Side-chain swaps in a minibinder against a ribosome-associated heat shock protein

The target is a ribosome-associated heat shock protein from the Bacteroidota/Chlorobiota group, implicated in recycling the 50S subunit. Its site is a helical stretch with an acidic end, a hydrophobic middle and a basic end. The binder is a 66-residue minibinder with two helices.

Target sequence: MRIDKFLWSVRKYKTRSLATDEIRKDKVSINGDTAKPSRDVKVGDTIHFRIEGIEYGLKVLDIPKSRVGAKLVPDFIKDVTAEEELNKKEFIQLMRSYDRRKGTGRPTKKERRDLDDFKE

Starting binder sequence: QQQQEEQERLEEMMELMEMILEIIRELEQQKGSEEARIVIRRLKRILMRMERLERERLEALRQQQQ

Backbone model:
């Protein structure tokens, strides 16, 4: 199975053409080598791919026939993303969630300084 | 080359840790909301994991240079 179809099949990209495009941008490697979209995937391969500044890693456990449901994905891949990338992802997600609640337009630190200036 | 790439990753992680520390300091200076306290706790937990990983990576680099 081509790596672009494989990554789409295990739900790492929403569409197959997005997977192909990202691979052409050299954002995907297989066993340490930059992948071409037509590169065949074999059981035991390690694939790394970069999305939104995070480098994800997966190990191929089995090859699906086509795109699989989310509950079936763990049958085909094992997550081997480095711990440093997981920490970075958690930080980014926490800040996006916090900023969305406060980021209804408000820089909290600036508003506190302005208020404190009036008290003194 | 590989050693240089590992050192660059370590430097990027250290820059992120500095940013997290600054955010924690800013949140601690605010009048404490419950939400801000929860965020500070989670940021400190992330920072602790990154500090442990930094130590492990520095030790691995030191041994590799032998």
């Amino acid at each position: 199975m081509r790596i672009d179809k494989f990554l789409w099949s295990v739900r790492k990209y929403k569409t197959r053409s997005l997977a192909t495009d990202e691979i052409r941008k050299d954002k995907v490697s297989i066993n340490g080598d930059t992948a071409k979209p037509s590169r065949d995937v074999k059981v035991g391969d390690t694939i790394h791919f970069r999305i939104e500044g995070i480098e994800y890693g997966l190990k191929v456990l089995d090859i699906p026939k086509s795109r699989v449901g989310a509950k079936l994905v763990p049958d085909f891949i094992k997550d081997v993303t480095a711990e440093e990338e997981l920490n970075k992802k958690e930080f980014i997600q926490l800040m996006r969630s916090y900023d969305r609640r406060k980021g209804t337009g408000r820089p909290t630190k600036k508003e506190r300084r302005d208020l404190d200036d009036f008290k003194e | 080359q590989q050693q240089q790439e590992e050192q660059e990753r370590l430097e990027e992680m250290m820059e992120l840790m500095e940013m997290i520390l600054e955010i924690i300091r800013e949140l601690e200076q605010q009048k404490g909301s419950e939400e801000a306290r929860i965020v500070i706790r989670r940021l400190k937990r992330i920072l602790m994991r990154m500090e442990r990983l930094e130590r492990e990576r520095l030790e691995a680099l030191r041994q590799q240079q032998q």

Every structure here is a computed model, and every binding outcome is a prediction, not a measurement. Each variant is compared with the parent, the best design so far. Swaps are always in the binder, and the residues they contact belong to the target.

1. Q: M17I, Q30L and R49K alter a methionine with no steady contact, a loop glutamine that grazes target Y98, and an arginine salt-bridged to target E90. What is the expected effect on binding?

A: It is expected to weaken greatly, and the model cannot place the variant reliably. Lysine keeps the charge but lacks arginine's reach and broad hydrogen-bonding tip. That may matter, though the other swaps could be responsible.

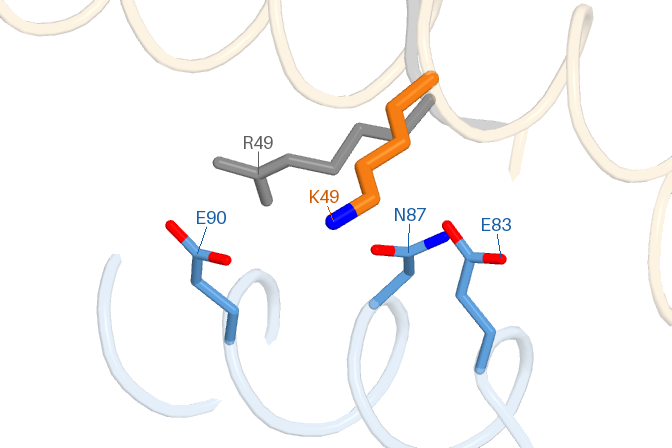
R49K on the parent's pose near target E83, N87 and E90, with the old side chain gray, the new one orange and target residues blue. Dashes in these pictures mark polar contacts in a single prediction; the description keeps to bonds found in a majority of the models.

2. Q: I20 rests on target F91, Q29 has no steady partner, and M50 lies against N87. True or false: with I20V, Q29H and M50Q, predicted binding stays about equal?

A: False; the variant is predicted to bind worse. V20 still meets F91, Q50 hydrogen-bonds to N87, and binder E12 and R42 gain salt bridges to target K88 and E90. The smaller valine may cover F91 less well, but the contacts do not clearly explain the decline.

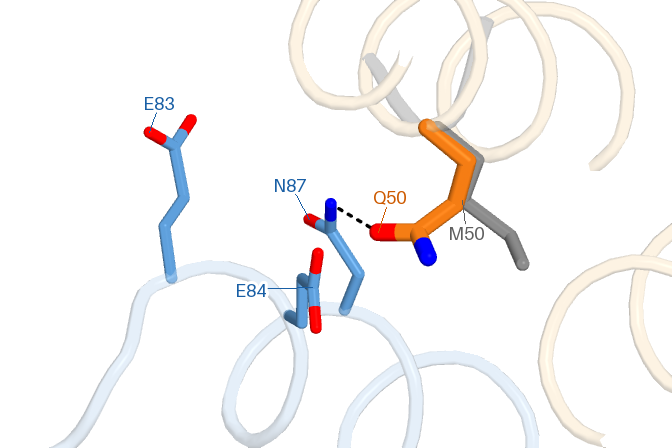
M50Q near target E83, E84 and N87, with the parent overlaid on the new pose.

3. Q: R9 brushes target E84, R49 pairs with E90, and L53 lies against E83 and E84. How do R9K, R49L and L53I alter the interaction?

A: The predicted interaction is greatly diminished, with no dependable pose. Leucine cannot form a salt bridge with E90, a plausible cost that is not separated from the other swaps.

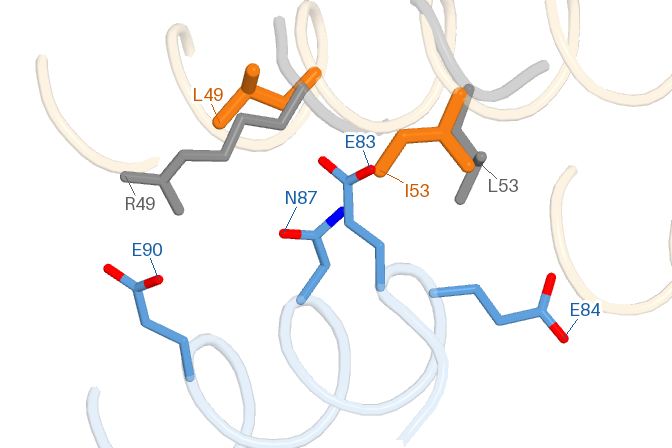
L53I and R49L on the parent's pose near target E83, E84, N87 and E90.

4. Q: L16 touches target K88 and F91, V39 touches L94 and Y98, and L43 touches F91, L94 and M95. Should L16K, V39F and L43W be considered a downgrade?

A: Yes, a large predicted downgrade, with the binder's placement uncertain. Bulky rings may crowd the hydrophobic middle, while lysine would bring a positive charge near target K88.

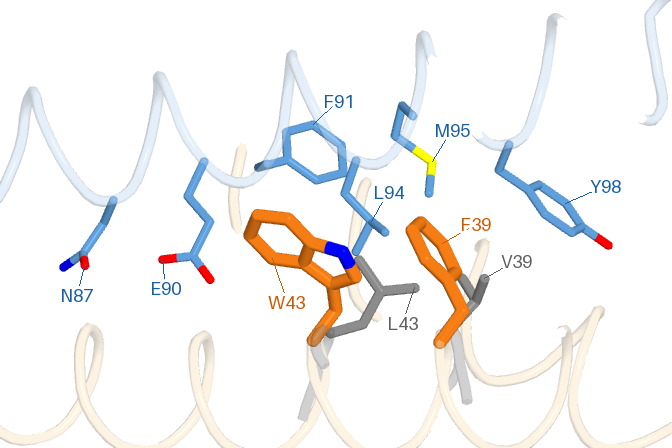
L43W and V39F on the parent's pose near target F91, L94, M95 and Y98.

5. Q: K31 makes no steady contact, R49 bridges to target E90, and M50 touches N87. Is the binder worse after K31T, R49H and M50Q?

A: Yes, it is predicted to bind far worse. T31 remains unengaged and Q50 hydrogen-bonds to N87, but H49 only skims N87 and the E90 bridge is gone. Histidine, short and mostly neutral, is probably a poor substitute for arginine here.

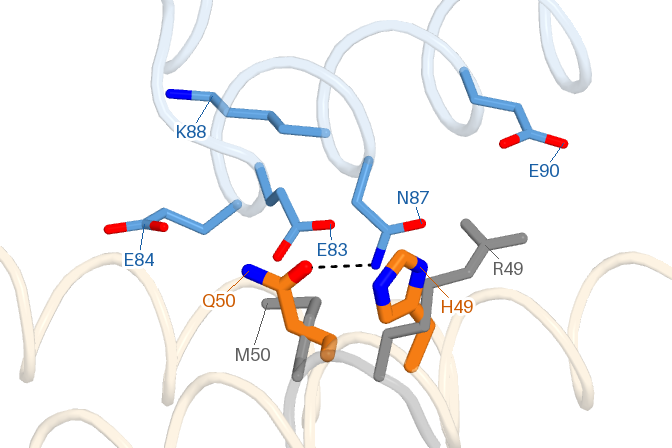
R49H and M50Q near target E83, N87 and E90.

6. Q: I20 sits on target F91, E26 forms a salt bridge with K109, and L43 meets F91, L94 and M95. In which direction do I20Q, E26P and L43I move binding?

A: Downward: predicted binding deteriorates and the pose shifts. Q20 touches F91 and M95, but P26 loses K109 and I43 loses L94. Binder M13 gains target K88, F91 and F118, while binder L16 leaves K88, and M19 and I23 leave F91. Proline may distort the first helix, and glutamine is a polar partner for a hydrophobic patch.

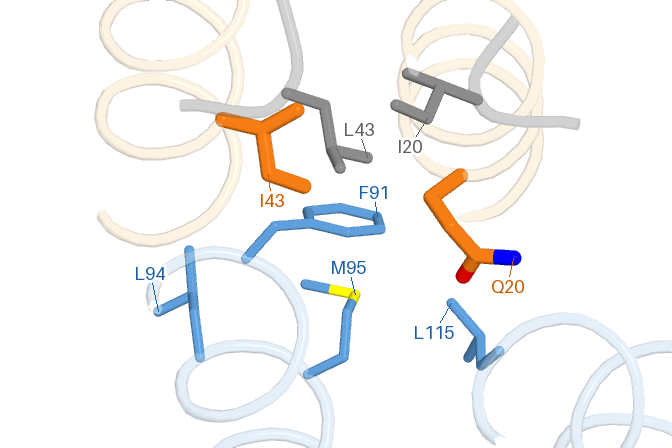
L43I and I20Q near target F91, L94 and M95.

7. Q: M13 and Q30 lightly touch target E84 and Y98, respectively, and M50 lies against N87. What effect is expected from M13K, Q30L and M50H?

A: Binding is expected to fall sharply, and no reliable complex emerges. Histidine may fit poorly beside N87, but Q30L also recurs from variant 1, so the cause is unresolved.

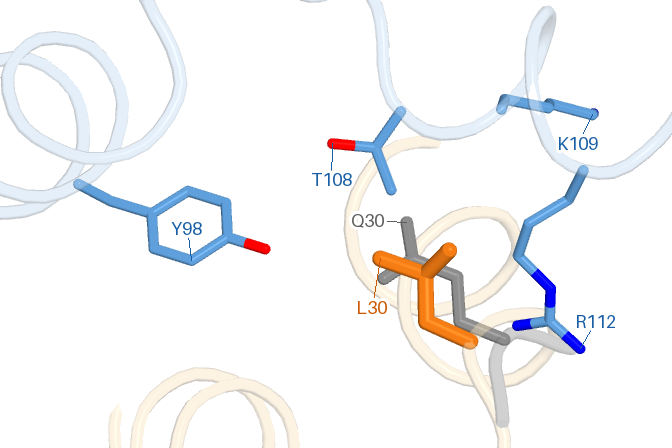
Q30L on the parent's pose near target Y98, K109 and R112.

8. Q: Q4 and K31 have no steady partners, and Q30 just reaches target Y98. True or false: Q4E, Q30L and K31R leave binding about equal?

A: False; predicted binding is much worse, with no settled pose. Such sparse contacts do not explain the drop. Positions 30 and 31 lie in the loop between the helices, so the swaps may disturb how the helices are held together.

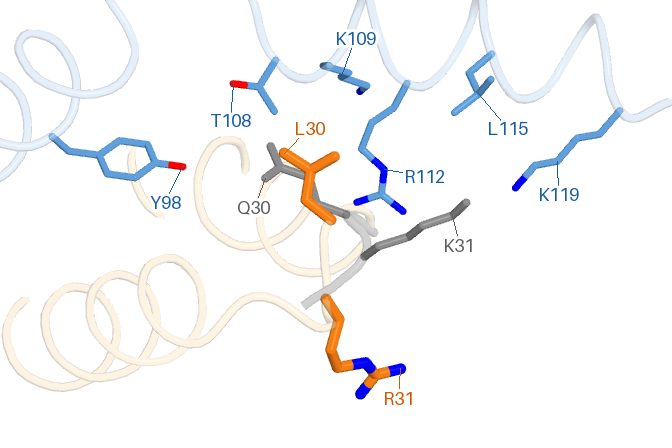
Q30L and K31R on the parent's pose near target Y98, K109 and R112.

9. Q: Q30 grazes target Y98, E35 forms a salt bridge with R101, and L53 touches E83 and E84. How do Q30L, E35L and L53V change the interaction?

A: It is predicted to be severely diminished, and the binder's position is uncertain. Removing E35 could leave R101 without an acidic partner, and Q30L again accompanies a large loss.

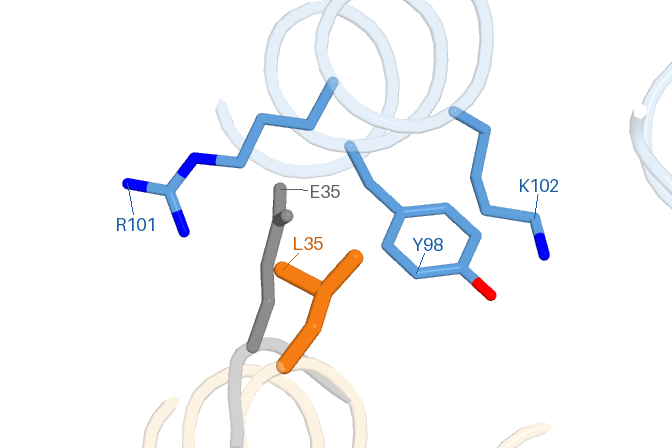
E35L near target Y98, R101 and K102.

10. Q: L16, V39 and L43 together cover target K88, F91, L94, M95 and Y98. Is the variant with L16Q, V39F and L43I a downgrade?

A: Yes, a steep one by prediction, with no trustworthy pose. Glutamine makes a contact with F91 polar, and phenylalanine may be too large at 39. These are the positions changed in variant 4, so their effects remain entangled.

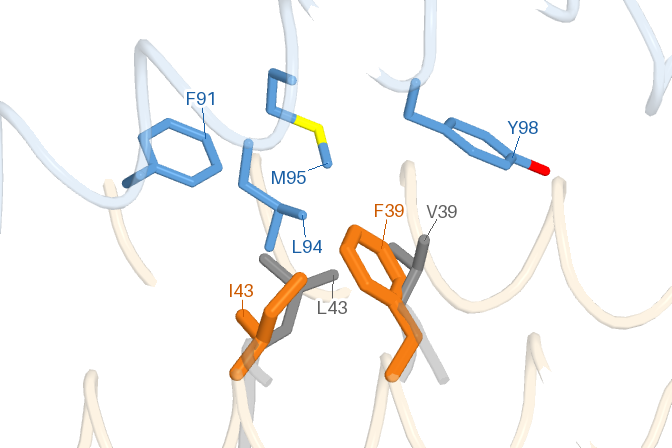
V39F and L43I on the parent's pose near target F91, L94, M95 and Y98.

11. Q: E35 pairs with target R101, I38 has no steady contact, and L53 lies against E83 and E84. Do E35L, I38E and L53V make a worse binder?

A: No, it is predicted to bind better and becomes the parent. L35 lies against Y98, R101 and K102, while E38, a helical turn away, takes over the R101 salt bridge. V53 keeps E83, although binder L43 loses M95 and binder E56 sits close to the like-charged E83. The gain plausibly comes from adding nonpolar contact while preserving the charge pair. Variant 9 shares E35L and L53V, so its very different result points to having Q30L, lacking I38E, or both.

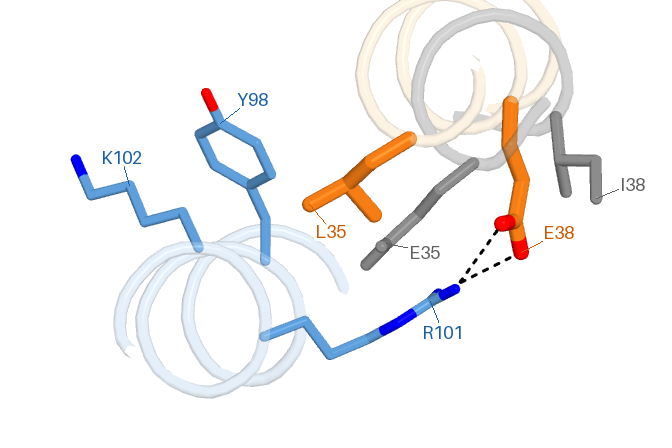
E35L and I38E near target Y98, R101 and K102.

12. Q: Q7 and L21 make no steady target contact, while R49 bridges to E90. Which way does binding go with Q7K, L21E and R49M?

A: Steeply downward in the prediction, without a reliable pose. Methionine is long but uncharged, so it cannot replace the bridge. L21E could also unsettle the binder's own fold.

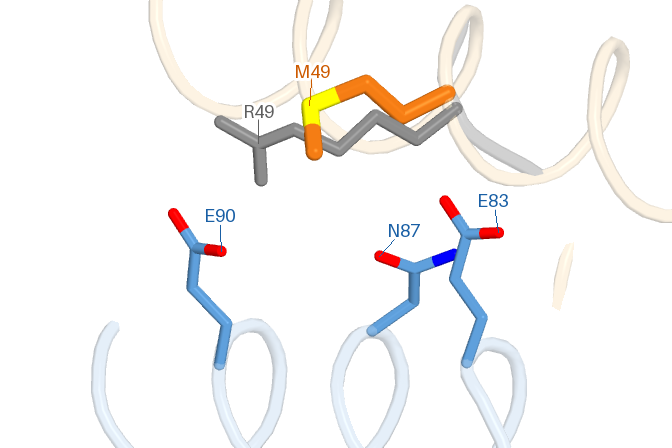
R49M on the parent's pose near target E83, N87 and E90.

13. Q: I46 rests against target E90 and F91, R49 pairs with E90, and V53 touches E83. What should we expect from I46K, R49L and V53R?

A: Binding is expected to diminish greatly, and the model finds no convincing placement. New positive charges nearby apparently do not make up for R49, and lysine at 46 may be poorly accommodated beside F91.

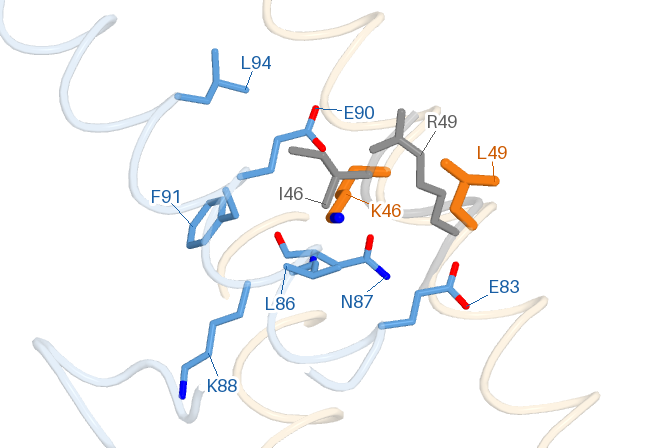
I46K and R49L on the parent's pose near target N87, E90, F91 and L94.

14. Q: E6 has no steady partner, Q30 brushes target Y98, and R52 forms a salt bridge with E83. True or false: the E6M, Q30L and R52K variant binds about as well as the parent?

A: False; it is predicted to bind far worse, with its pose unresolved. Lysine could in principle still pair with E83, so suspicion falls again on the loop swap.

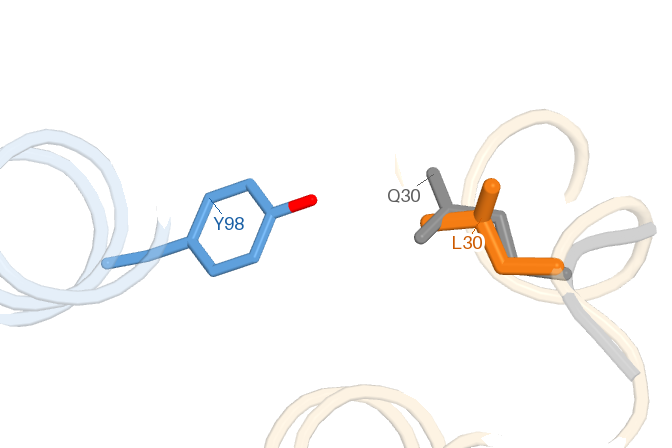
Q30L on the parent's pose near target Y98.

15. Q: E18 makes no steady contact, I23 touches target F91 and M95, and R52 bridges to E83. How do E18R, I23A and R52A alter the interaction?

A: The predicted interaction is diminished. R18 finds no partner, A23 keeps only M95, and A52 loses E83. Elsewhere, binder R9 pairs with target E84, binder L43 regains M95, and binder E56 is no longer close to E83. These gains seem too small to offset trimming a hydrophobic contact and a salt bridge.

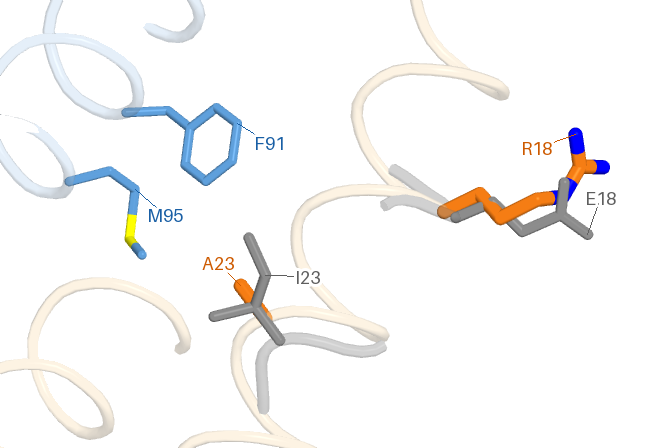
I23A and E18R near target F91 and M95.

16. Q: R9 skims target E84, I23 meets F91 and M95, and R49 pairs with E90. Should R9A, I23L and R49L count as a downgrade?

A: Yes, a large predicted downgrade, with no dependable complex. I23L preserves size and hydrophobicity, making the removal of arginines from the target's acidic end the likelier cause.

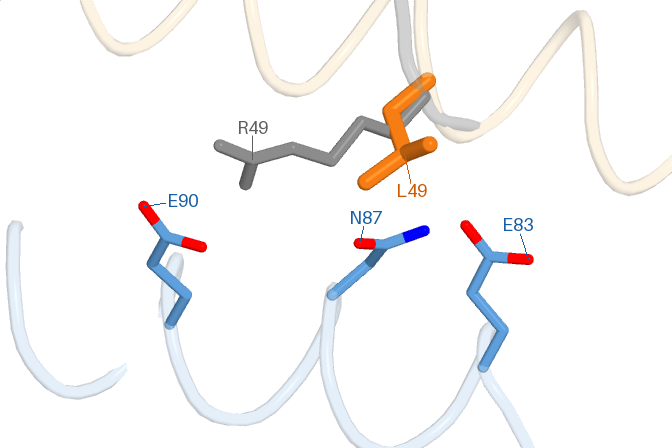
R49L on the parent's pose near target E83, N87 and E90.

17. Q: L27 lies against target Y98, Q30 grazes it, and R49 bridges to E90. Is binding worse after L27V, Q30R and R49L?

A: Yes, far worse by prediction, and the placement is again uncertain. Valine may fall short of Y98, and arginine adds positive charge near the site's basic end, but losing R49 could be enough.

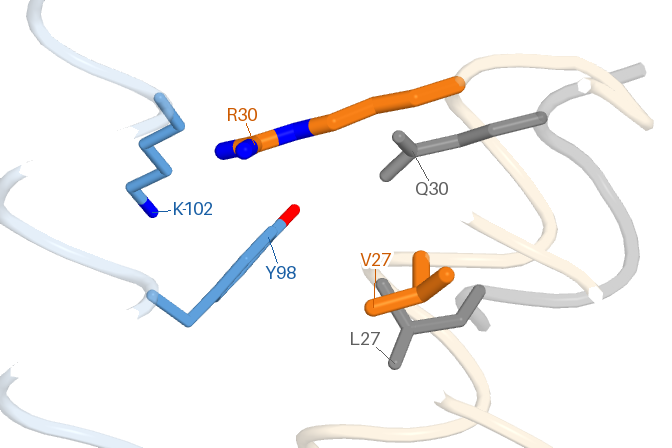
Q30R and L27V on the parent's pose near target Y98 and K102.

18. Q: Q1 and E54 have no steady contacts, and M50 touches target N87. In which direction do Q1S, M50Q and E54L move binding?

A: Upward: predicted binding improves, and this variant becomes the parent. Q50 hydrogen-bonds to N87 and lies against E84, while S1 and L54 stay unengaged. Binder R9 gains a salt bridge to target E84 and binder M13 also meets it, though binder E12 approaches the like-charged E85. Glutamine plausibly suits this polar patch, and removing E54 may ease repulsion from the acidic end. M50Q also appears in the weaker variants 2 and 5, so it cannot take the credit alone.

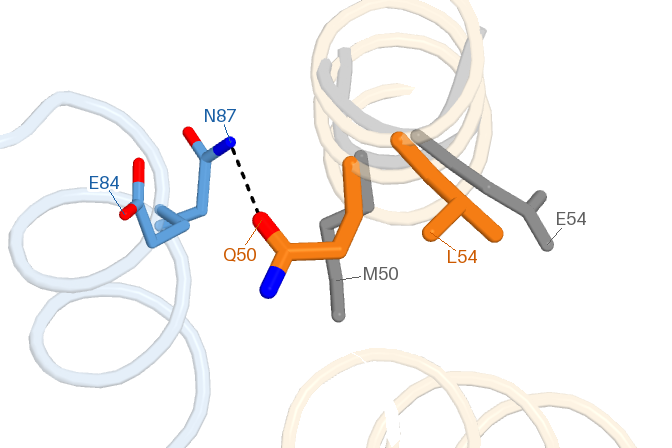
M50Q and E54L near target E84 and N87, with the parent overlaid on the new pose.

The best design overall is variant 18, carrying Q1S, E35L, I38E, M50Q, L53V and E54L. It is predicted to bind far better than the start, with a confidently modelled interface.

Final binder sequence: SQQQEEQERLEEMMELMEMILEIIRELEQQKGSELAREVIRRLKRILMRQERVLRERLEALRQQQQ

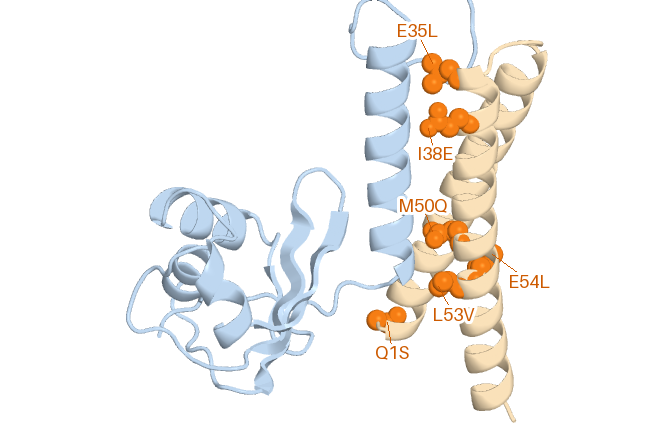
The whole final complex, with the target pale blue, the binder pale orange and side chains that differ from the start as orange spheres.

What does this target want from a binder? In the middle, the predictions favor aliphatic side chains: binder L16, M19, I20, I23, L27, V39, L43 and I46 cover target F91, L94, M95 and Y98. At the acidic end they favor arginines, with binder R49 facing target E90, R52 facing E83, and R9 and R57 facing E84. Binder Q50 supplies a hydrogen bond to target N87. At the basic end they favor leucine at 35 against target Y98, R101 and K102, together with glutamate at 38 to pair with R101.

The predictions argue against replacing binder R49 or the loop residue Q30, since every variant that changes either fares far worse. They also disfavor bulky rings, polar groups or smaller side chains in the hydrophobic middle, and proline within the first helix. Because swaps always come in groups, these preferences are inferred from patterns across variants.